Substitutions in a minibinder against a MerR family regulator

The target was a MerR family transcriptional regulator from a Planctomycetota bacterium, possibly a single domain of it. Its site combined helices bearing polar and hydrophobic side chains with an arginine-rich stretch of strand and loop.

Target sequence: MAEKGVTVTSPKSLVPEKRFRIGEIVQHLGIGRQTLHNYTMLGLIEPVARTRGGHRLYNEDVFKRLARIDEMKTRGMKLLEIRDAFQAEDRSSERSVEC

Starting binder, 94 residues: SEEDERYRRIINRIDPKIDEALKQIPLLVLKKLDAGEGDPKELKKLLSQGSQVMFQVDDIFDLVDKDKGMEENAKKMQALVEDQQAILAAVIAQ

The two are predicted to dock like this:
């Protein structure tokens, strides 16, 4: 039986990208639900959409971001330091546009 | 549907307030913990309380996604806004 939103990372192709709720990410990775909500609120992970009722939905990129956060935490970085690092990285990417 | 539009209008009035408190609680808790401000046990407890309110918000979202109880869920959402605002005020006071 195929696991929905737990293990599947679809390659980018002609099909729409799969979307995941926080509960599906918890089931896939075992990361605490409180932790994922906090990461969202701090801007460490970002939803790409919401359901009709209001649930945040994440695409496959969330798994790469979570792995990166875990690596940085393992190196001893505090969450606000991780947030600052991501903010600095995002600014560098925005300024990489060639003319 | 007409009930979808009513729920959406209510949520759009309420959601900015709850969204703001949801975002500010972890940010301010972590800033205070890093700065050594307030009681760390109380700050961590308040962070956990904010998460419990968010779990209840998620439950409401589930019910609305299933077309269940939109009027009652709007009332519950208003109460959750008050809970989150009280938690944020307690964090600020630390």
């Amino acid at each position: 039986m195929a696991e929905k939103g737990v293990t599947v990372t679809s390659p980018k192709s002609l099909v729409p990208e799969k979307r995941f709720r926080i509960g599906e990410i918890v089931q896939h990775l075992g990361i605490g639900r409180q932790t994922l909500h906090n990461y969202t609120m701090l801007g460490l992970i970002e939803p790409v959409a919401r359901t009709r009722g209001g649930h945040r939905l994440y695409n496959e990129d969330v798994f790469k971001r979570l792995a990166r956060i875990d690596e940085m935490k393992t190196r001893g970085m505090k969450l606000l330091e991780i947030r600052d690092a991501f903010q600095a990285e995002d600014r560098s990417s925005e300024r990489s546009v060639e003319c | 549907s007409e009930e979808d539009e009513r729920y959406r209008r209510i949520i759009n009035r309420i959601d900015p307030k709850i969204d703001e408190a949801l975002k500010q609680i972890p940010l301010l808790v972590l800033k205070k913990l890093d700065a050594g401000e307030g009681d760390p046990k109380e700050l961590k407890k308040l962070l956990s309380q904010g998460s419990q309110v968010m779990f209840q918000v998620d439950d409401i979202f589930d019910l609305v996604d299933k077309d269940k109880g939109m009027e009652e869920n709007a009332k519950k959402m208003q109460a959750l806004v008050e809970d989150q605002q009280a938690i944020l005020a307690a964090v600020i006071a630390q």

All structures and binding outcomes here were computed, not measured. Each design was made from, and compared with, the best design so far, initially the starting binder. All substitutions were in the binder.

1. F55L+F61I replaced F55, which lay against target R33, Q34 and H37, and F61, which covered target G53, G54 and H55. With this variant adopted, the binder was predicted to bind far more loosely. No reliable pose emerged. Smaller aliphatic side chains may have covered these surfaces poorly, although neither substitution was tested alone.

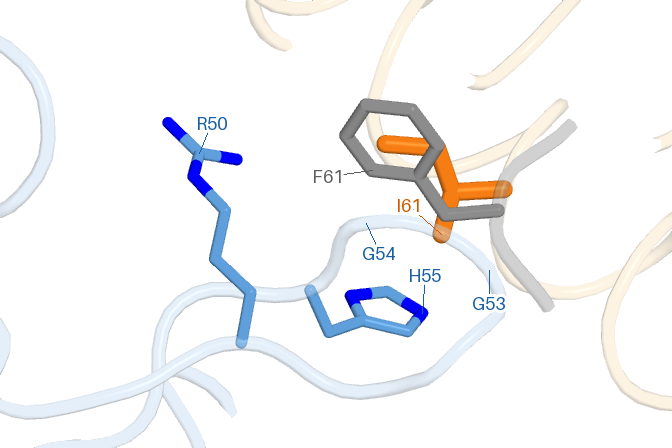
F61I near target R50, G53, G54 and H55, with the old side chain gray, the new one orange and target residues blue. Here and below, any dashes link polar atoms that lie close in one sampled model; the text counts only contacts that most of the models share.

2. D65L removed an aspartate that formed a salt bridge with target R21 and hydrogen bonds with target T51, R52 and G53. The variant was predicted to perform far worse than the best design so far. Its placement was uncertain, probably because leucine could supply neither the charge nor the side-chain hydrogen bonds.

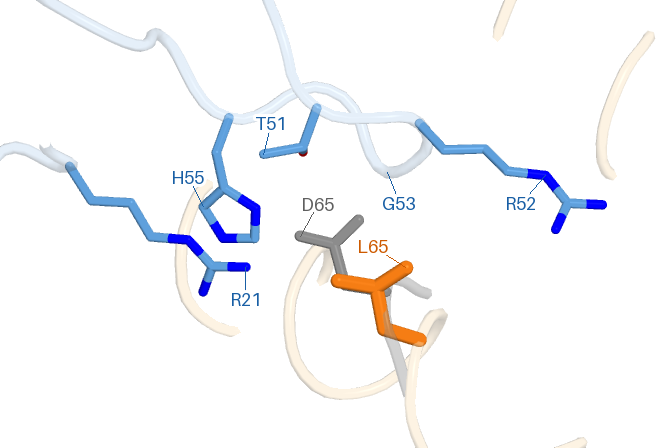
D65L with target R21, T51, R52, G53 and H55.

3. F55W enlarged the ring resting on target R33, Q34 and H37. Predicted affinity fell. Tryptophan kept target R33 and H37 but lost Q34, and binder D15 lost its salt bridge to target R50. The larger ring may have fitted less well and shifted the binder.

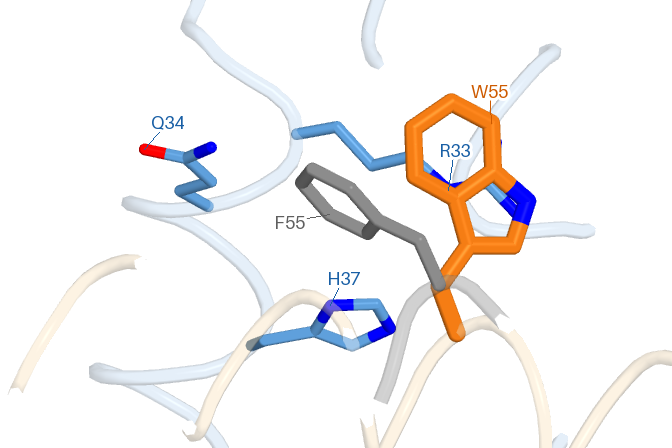
F55W beside target R33, Q34 and H37.

4. K23Y changed a first-helix lysine that leaned on target M41. The substitution greatly lowered predicted binding. Tyrosine still met that methionine, while binder K31 left target L80 and contacts around target R52 rearranged. These modest changes did not explain so large a drop.

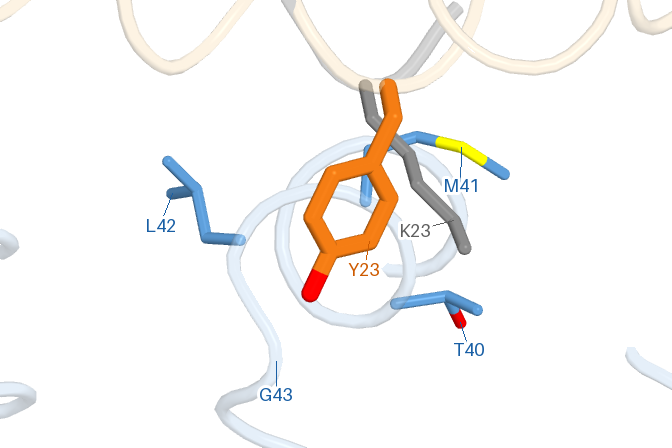
K23Y near target T40, M41, L42 and G43.

5. D65P put proline in place of the second-helix aspartate bonded to target R21, T51, R52 and G53. Modelled binding deteriorated sharply, and no dependable complex was obtained. As with leucine, loss of the carboxylate was the likely cause, and proline may also have distorted the helix.

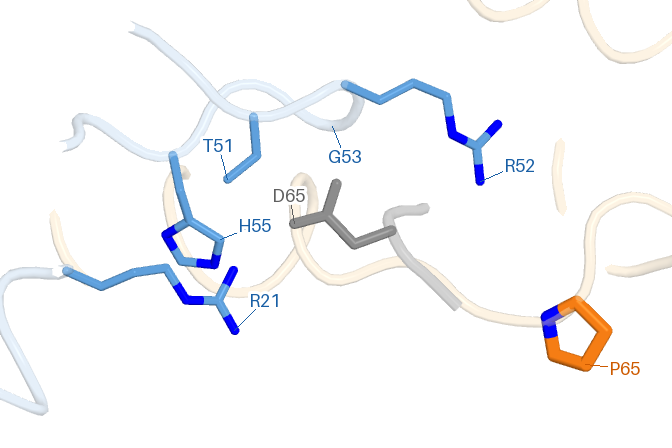
D65P laid onto the earlier design's pose, with target R21, T51, R52, G53 and H55.

6. L27V shortened a leucine that packed against target L42. The resulting binder was expected to bind more loosely. Valine only grazed target L42, L80 and R83, suggesting that it was too short for this patch. A new hydrogen bond from binder S51 to target N38 did not compensate.

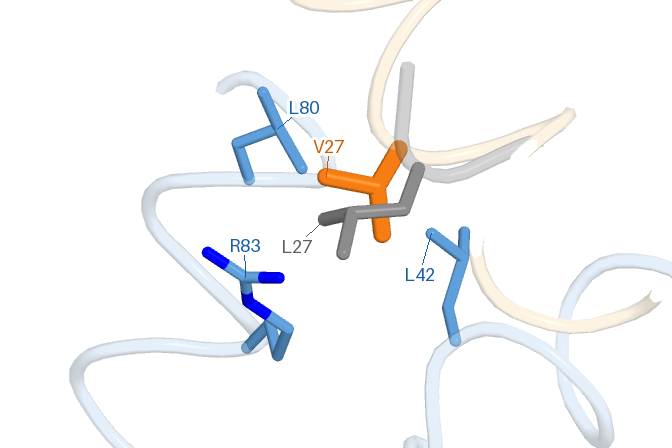
L27V with target L42, L80 and R83.

7. D65Y introduced an aromatic ring where aspartate had engaged target R21 and the T51 to G53 segment. The variant performed far worse in prediction than the best design so far and had no credible pose. Leucine, proline and tyrosine all lacked a compact, negatively charged group, which this site appeared to need.

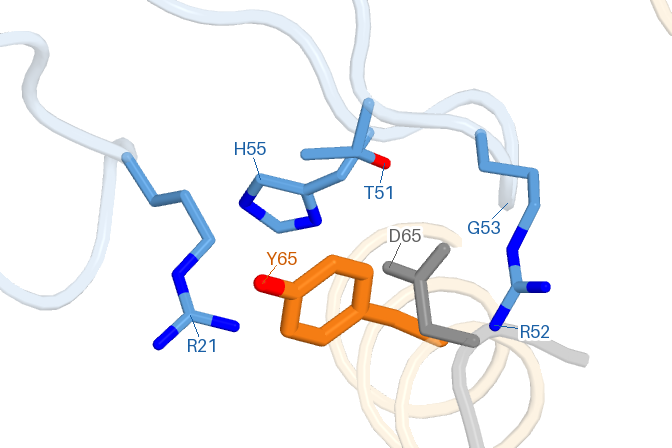
D65Y among target R21, T51, R52, G53 and H55.

8. L47R modified a second-helix leucine that only brushed target Q34 and N38. Predicted affinity fell steeply. Arginine found no lasting partner, and binder K31 lost target L80. Added positive charge may have been unwelcome near this basic target, or leucine may have supported the binder's own fold; the contacts did not settle this.

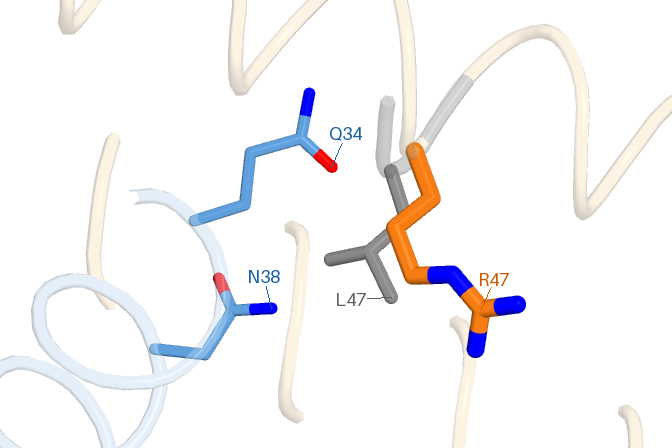
L47R near target Q34 and N38.

9. D19S+M54F replaced D19, salt-bridged to target R50 and R56, and M54, which rested on target H37. Together they lowered computed binding substantially. Serine kept only a hydrogen bond to target R56, while phenylalanine contacted target I22 and H37. Binder D4, Y7 and D58 also lost polar contacts. Lost charge pairing or crowding by the ring could have been responsible.

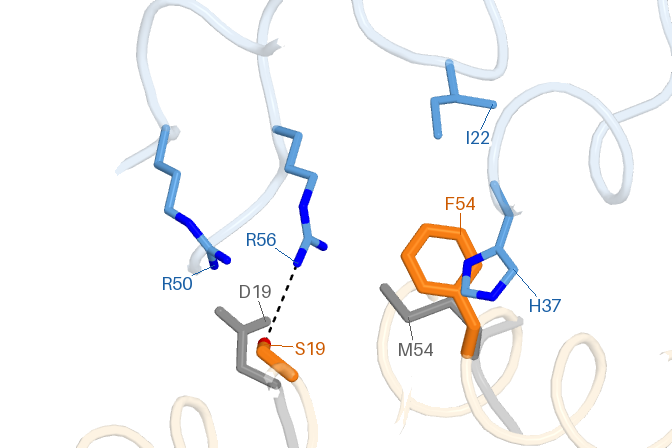
M54F and D19S with target I22, H37, R50 and R56.

10. D58L replaced an aspartate that paired with target R33, hydrogen-bonded to target H37 and contacted target H55. Predicted binding deteriorated markedly. Leucine packed against both histidines and kept the backbone hydrogen bond to target H55, but the salt bridge and the bond to target H37 disappeared. Packing seemed a poor replacement for these polar interactions.

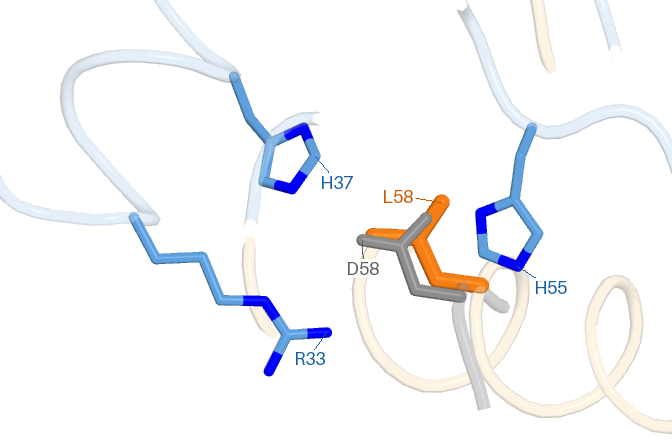
D58L beside target R33, H37 and H55.

11. D15N neutralized an aspartate paired with target R50. The binder was predicted to bind about as before, and the substitution was not kept. Asparagine made only glancing contact with target G53, and binder D4 and Y7 lost their bonds to target R52 and G53. The D15 salt bridge seemed dispensable, perhaps because binder D19 also engaged that arginine.

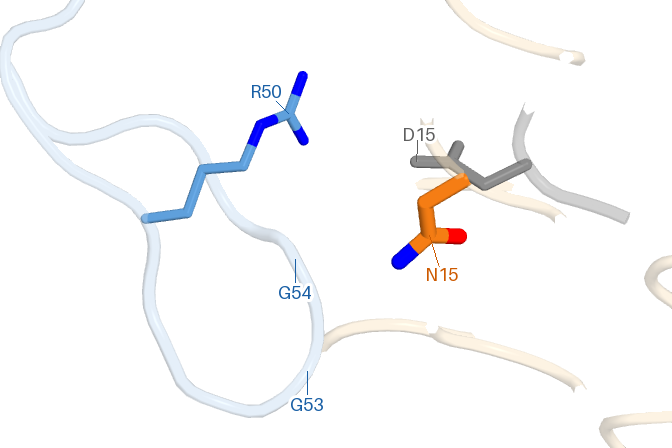
D15N near target R50, G53 and G54.

12. K23T+L47N changed the lysine on target M41 and the leucine skirting target Q34 and N38. The variant was predicted to perform far worse than the best design so far. Both new side chains touched those same partners only lightly, and binder K31 lost target L80. Threonine and asparagine favor helices less than the residues they replaced, a possible cause that could not be assigned to either.

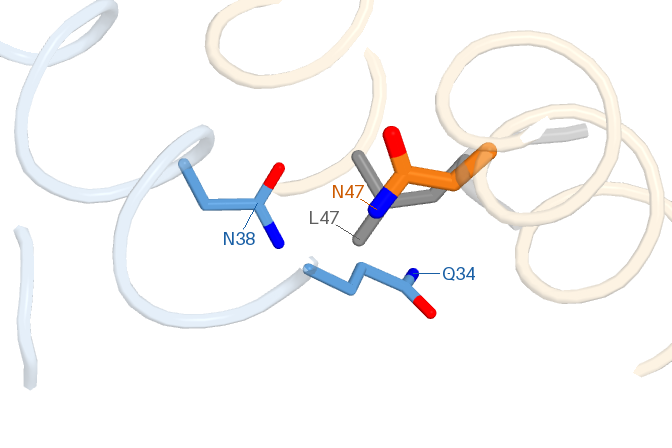
L47N with target Q34 and N38.

13. P26L replaced a proline within the first helix that contacted target M41 and L42. Predicted affinity rose greatly, and this became the best design so far. Leucine packed against target N38 and L42, and binder D19 now reached target M41. Better filling of the surface and a more regular helix plausibly outweighed several lost contacts and the approach of binder K23 to the like-charged target R83.

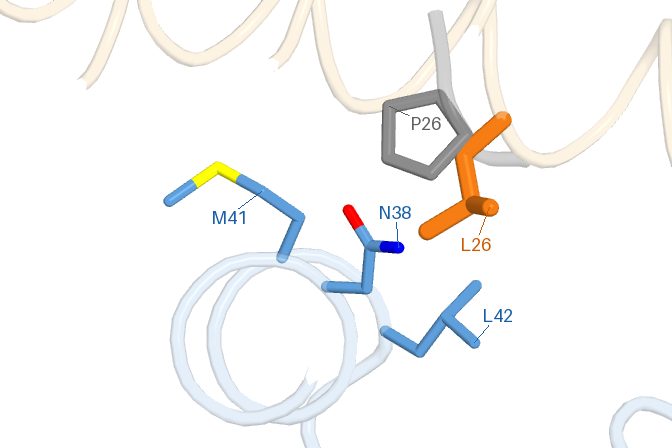
P26L beside target N38, M41 and L42.

14. M54K, made on the P26L background, placed a charge where methionine had lain against target H37. It sharply lowered predicted binding and left the pose unresolved. Lysine may have been costly to bury and repelled by nearby target arginines.

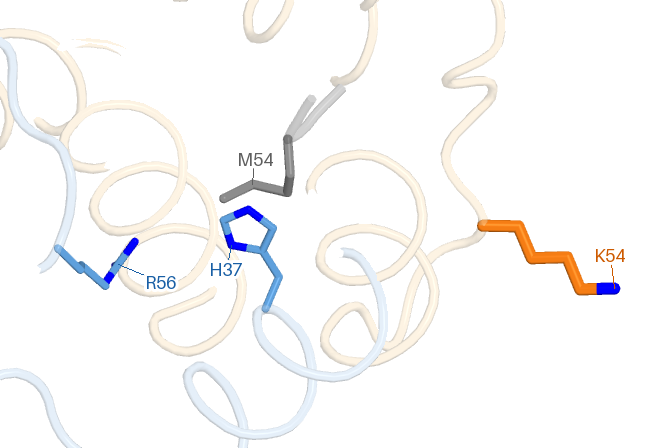
M54K laid onto the earlier design's pose, with target H37 and R56.

15. D4N+L22Y altered D4, salt-bridged to target R52, and L22, which packed on target M41. Modelled binding improved, and both substitutions were carried forward with P26L. Asparagine had no stable target contact, whereas tyrosine retained target M41 and added packing and a hydrogen bond to target N38. Binder L30 regained target L42, although Y7 left target G53. Tyrosine offered a plausible explanation, but its effect was not isolated.

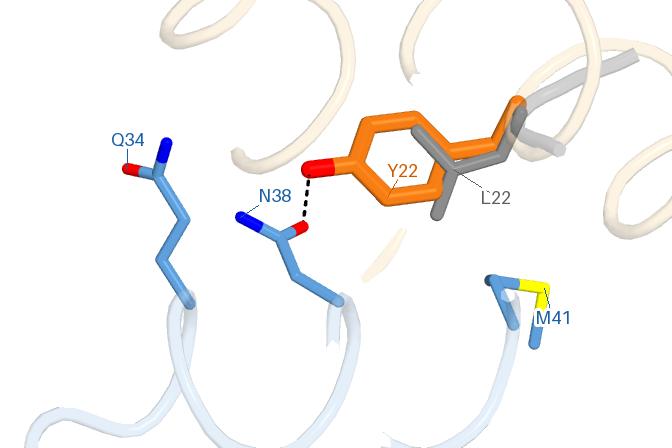
L22Y with target Q34, N38 and M41.

16. S48F enlarged a serine at the fringe of target Q34. The binder was expected to bind much as before, and the substitution was set aside. Phenylalanine likewise scarcely reached that glutamine, and binder S51 lost its hydrogen bond to it. The position was probably too peripheral for added bulk to help.

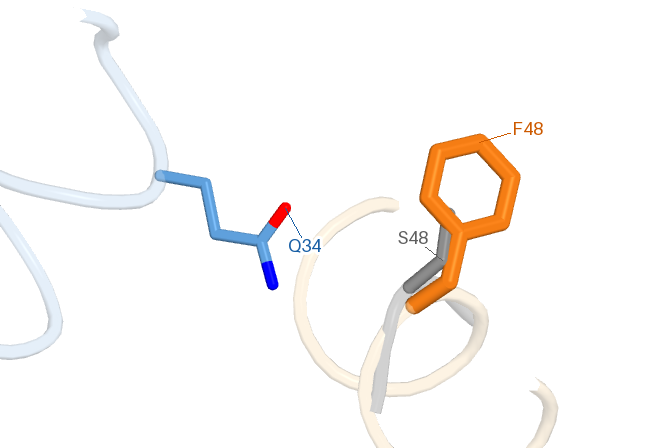
S48F near target Q34.

17. R8M+L30Q replaced R8, which lay along target R52, and L30, which contacted target L42, L79 and L80. The variant was predicted to perform on par with the best design so far and was not retained. Methionine kept target R52, and glutamine kept target L79 and L80 but not L42. Salt bridges from binder D19 to target R50 and from binder D58 to target R33 lapsed. Both positions seemed tolerant, though opposing effects could have cancelled.

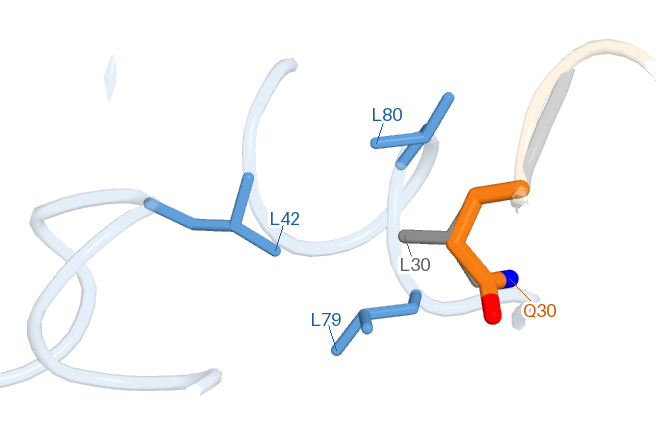
L30Q beside target L42, L79 and L80.

18. L47Y+D58Q changed the leucine bordering target Q34 and N38 and the aspartate bonded to target R33 and H37. Predicted affinity fell. Tyrosine hydrogen-bonded to target Q34 and N38, while glutamine hydrogen-bonded to target R33 and, through a backbone contact, to target H55. Binder Y22, K23 and L30 each lost some packing. Removing the charge at position 58 may have contributed, as with D58L, but every replacement of L47 had also appeared in a poorer design.

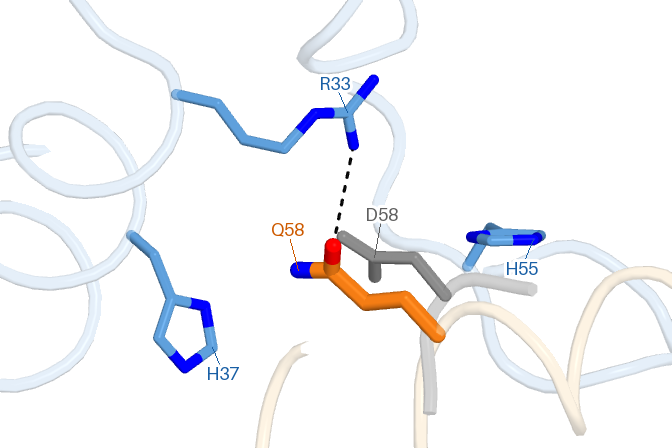
D58Q with target R33, H37 and H55.

The best design overall was D4N+L22Y+P26L, which had a confidently modelled interface and was predicted to bind far better than the starting binder.

Final sequence: SEENERYRRIINRIDPKIDEAYKQILLLVLKKLDAGEGDPKELKKLLSQGSQVMFQVDDIFDLVDKDKGMEENAKKMQALVEDQQAILAAVIAQ

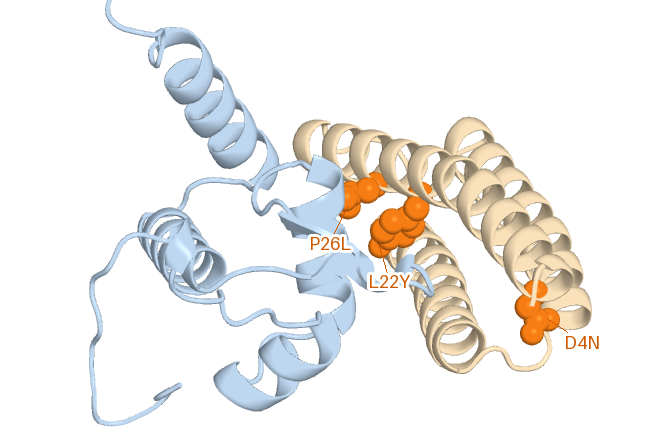
The final complex, with the target pale blue, the binder pale orange and side chains differing from the start as orange spheres.

The predictions favored a binder that met the target's basic surface with carboxylates and its hydrophobic patch with side chains long enough to pack. On the second helix, aspartate was preferred at position 65, facing target R21 and T51 to G53, and at 58, facing target R33 and H37. Binder D62 and D19 added salt bridges, although D62 was never varied and D19 changed only in a pair. Binder F55 and M54 suited the surface around target H37, and F61 covered target G53 to H55. On the first helix, the predictions favored leucines at 26 and 27 against target L42 and, less certainly, tyrosine at 22 against target N38 and M41. Positions 4, 8, 15, 30 and 48 appeared more permissive. They disfavored neutralizing D58 or D65, proline at 26, positive charge at 47 or 54, tryptophan at 55, valine at 27 and the tested replacements of K23.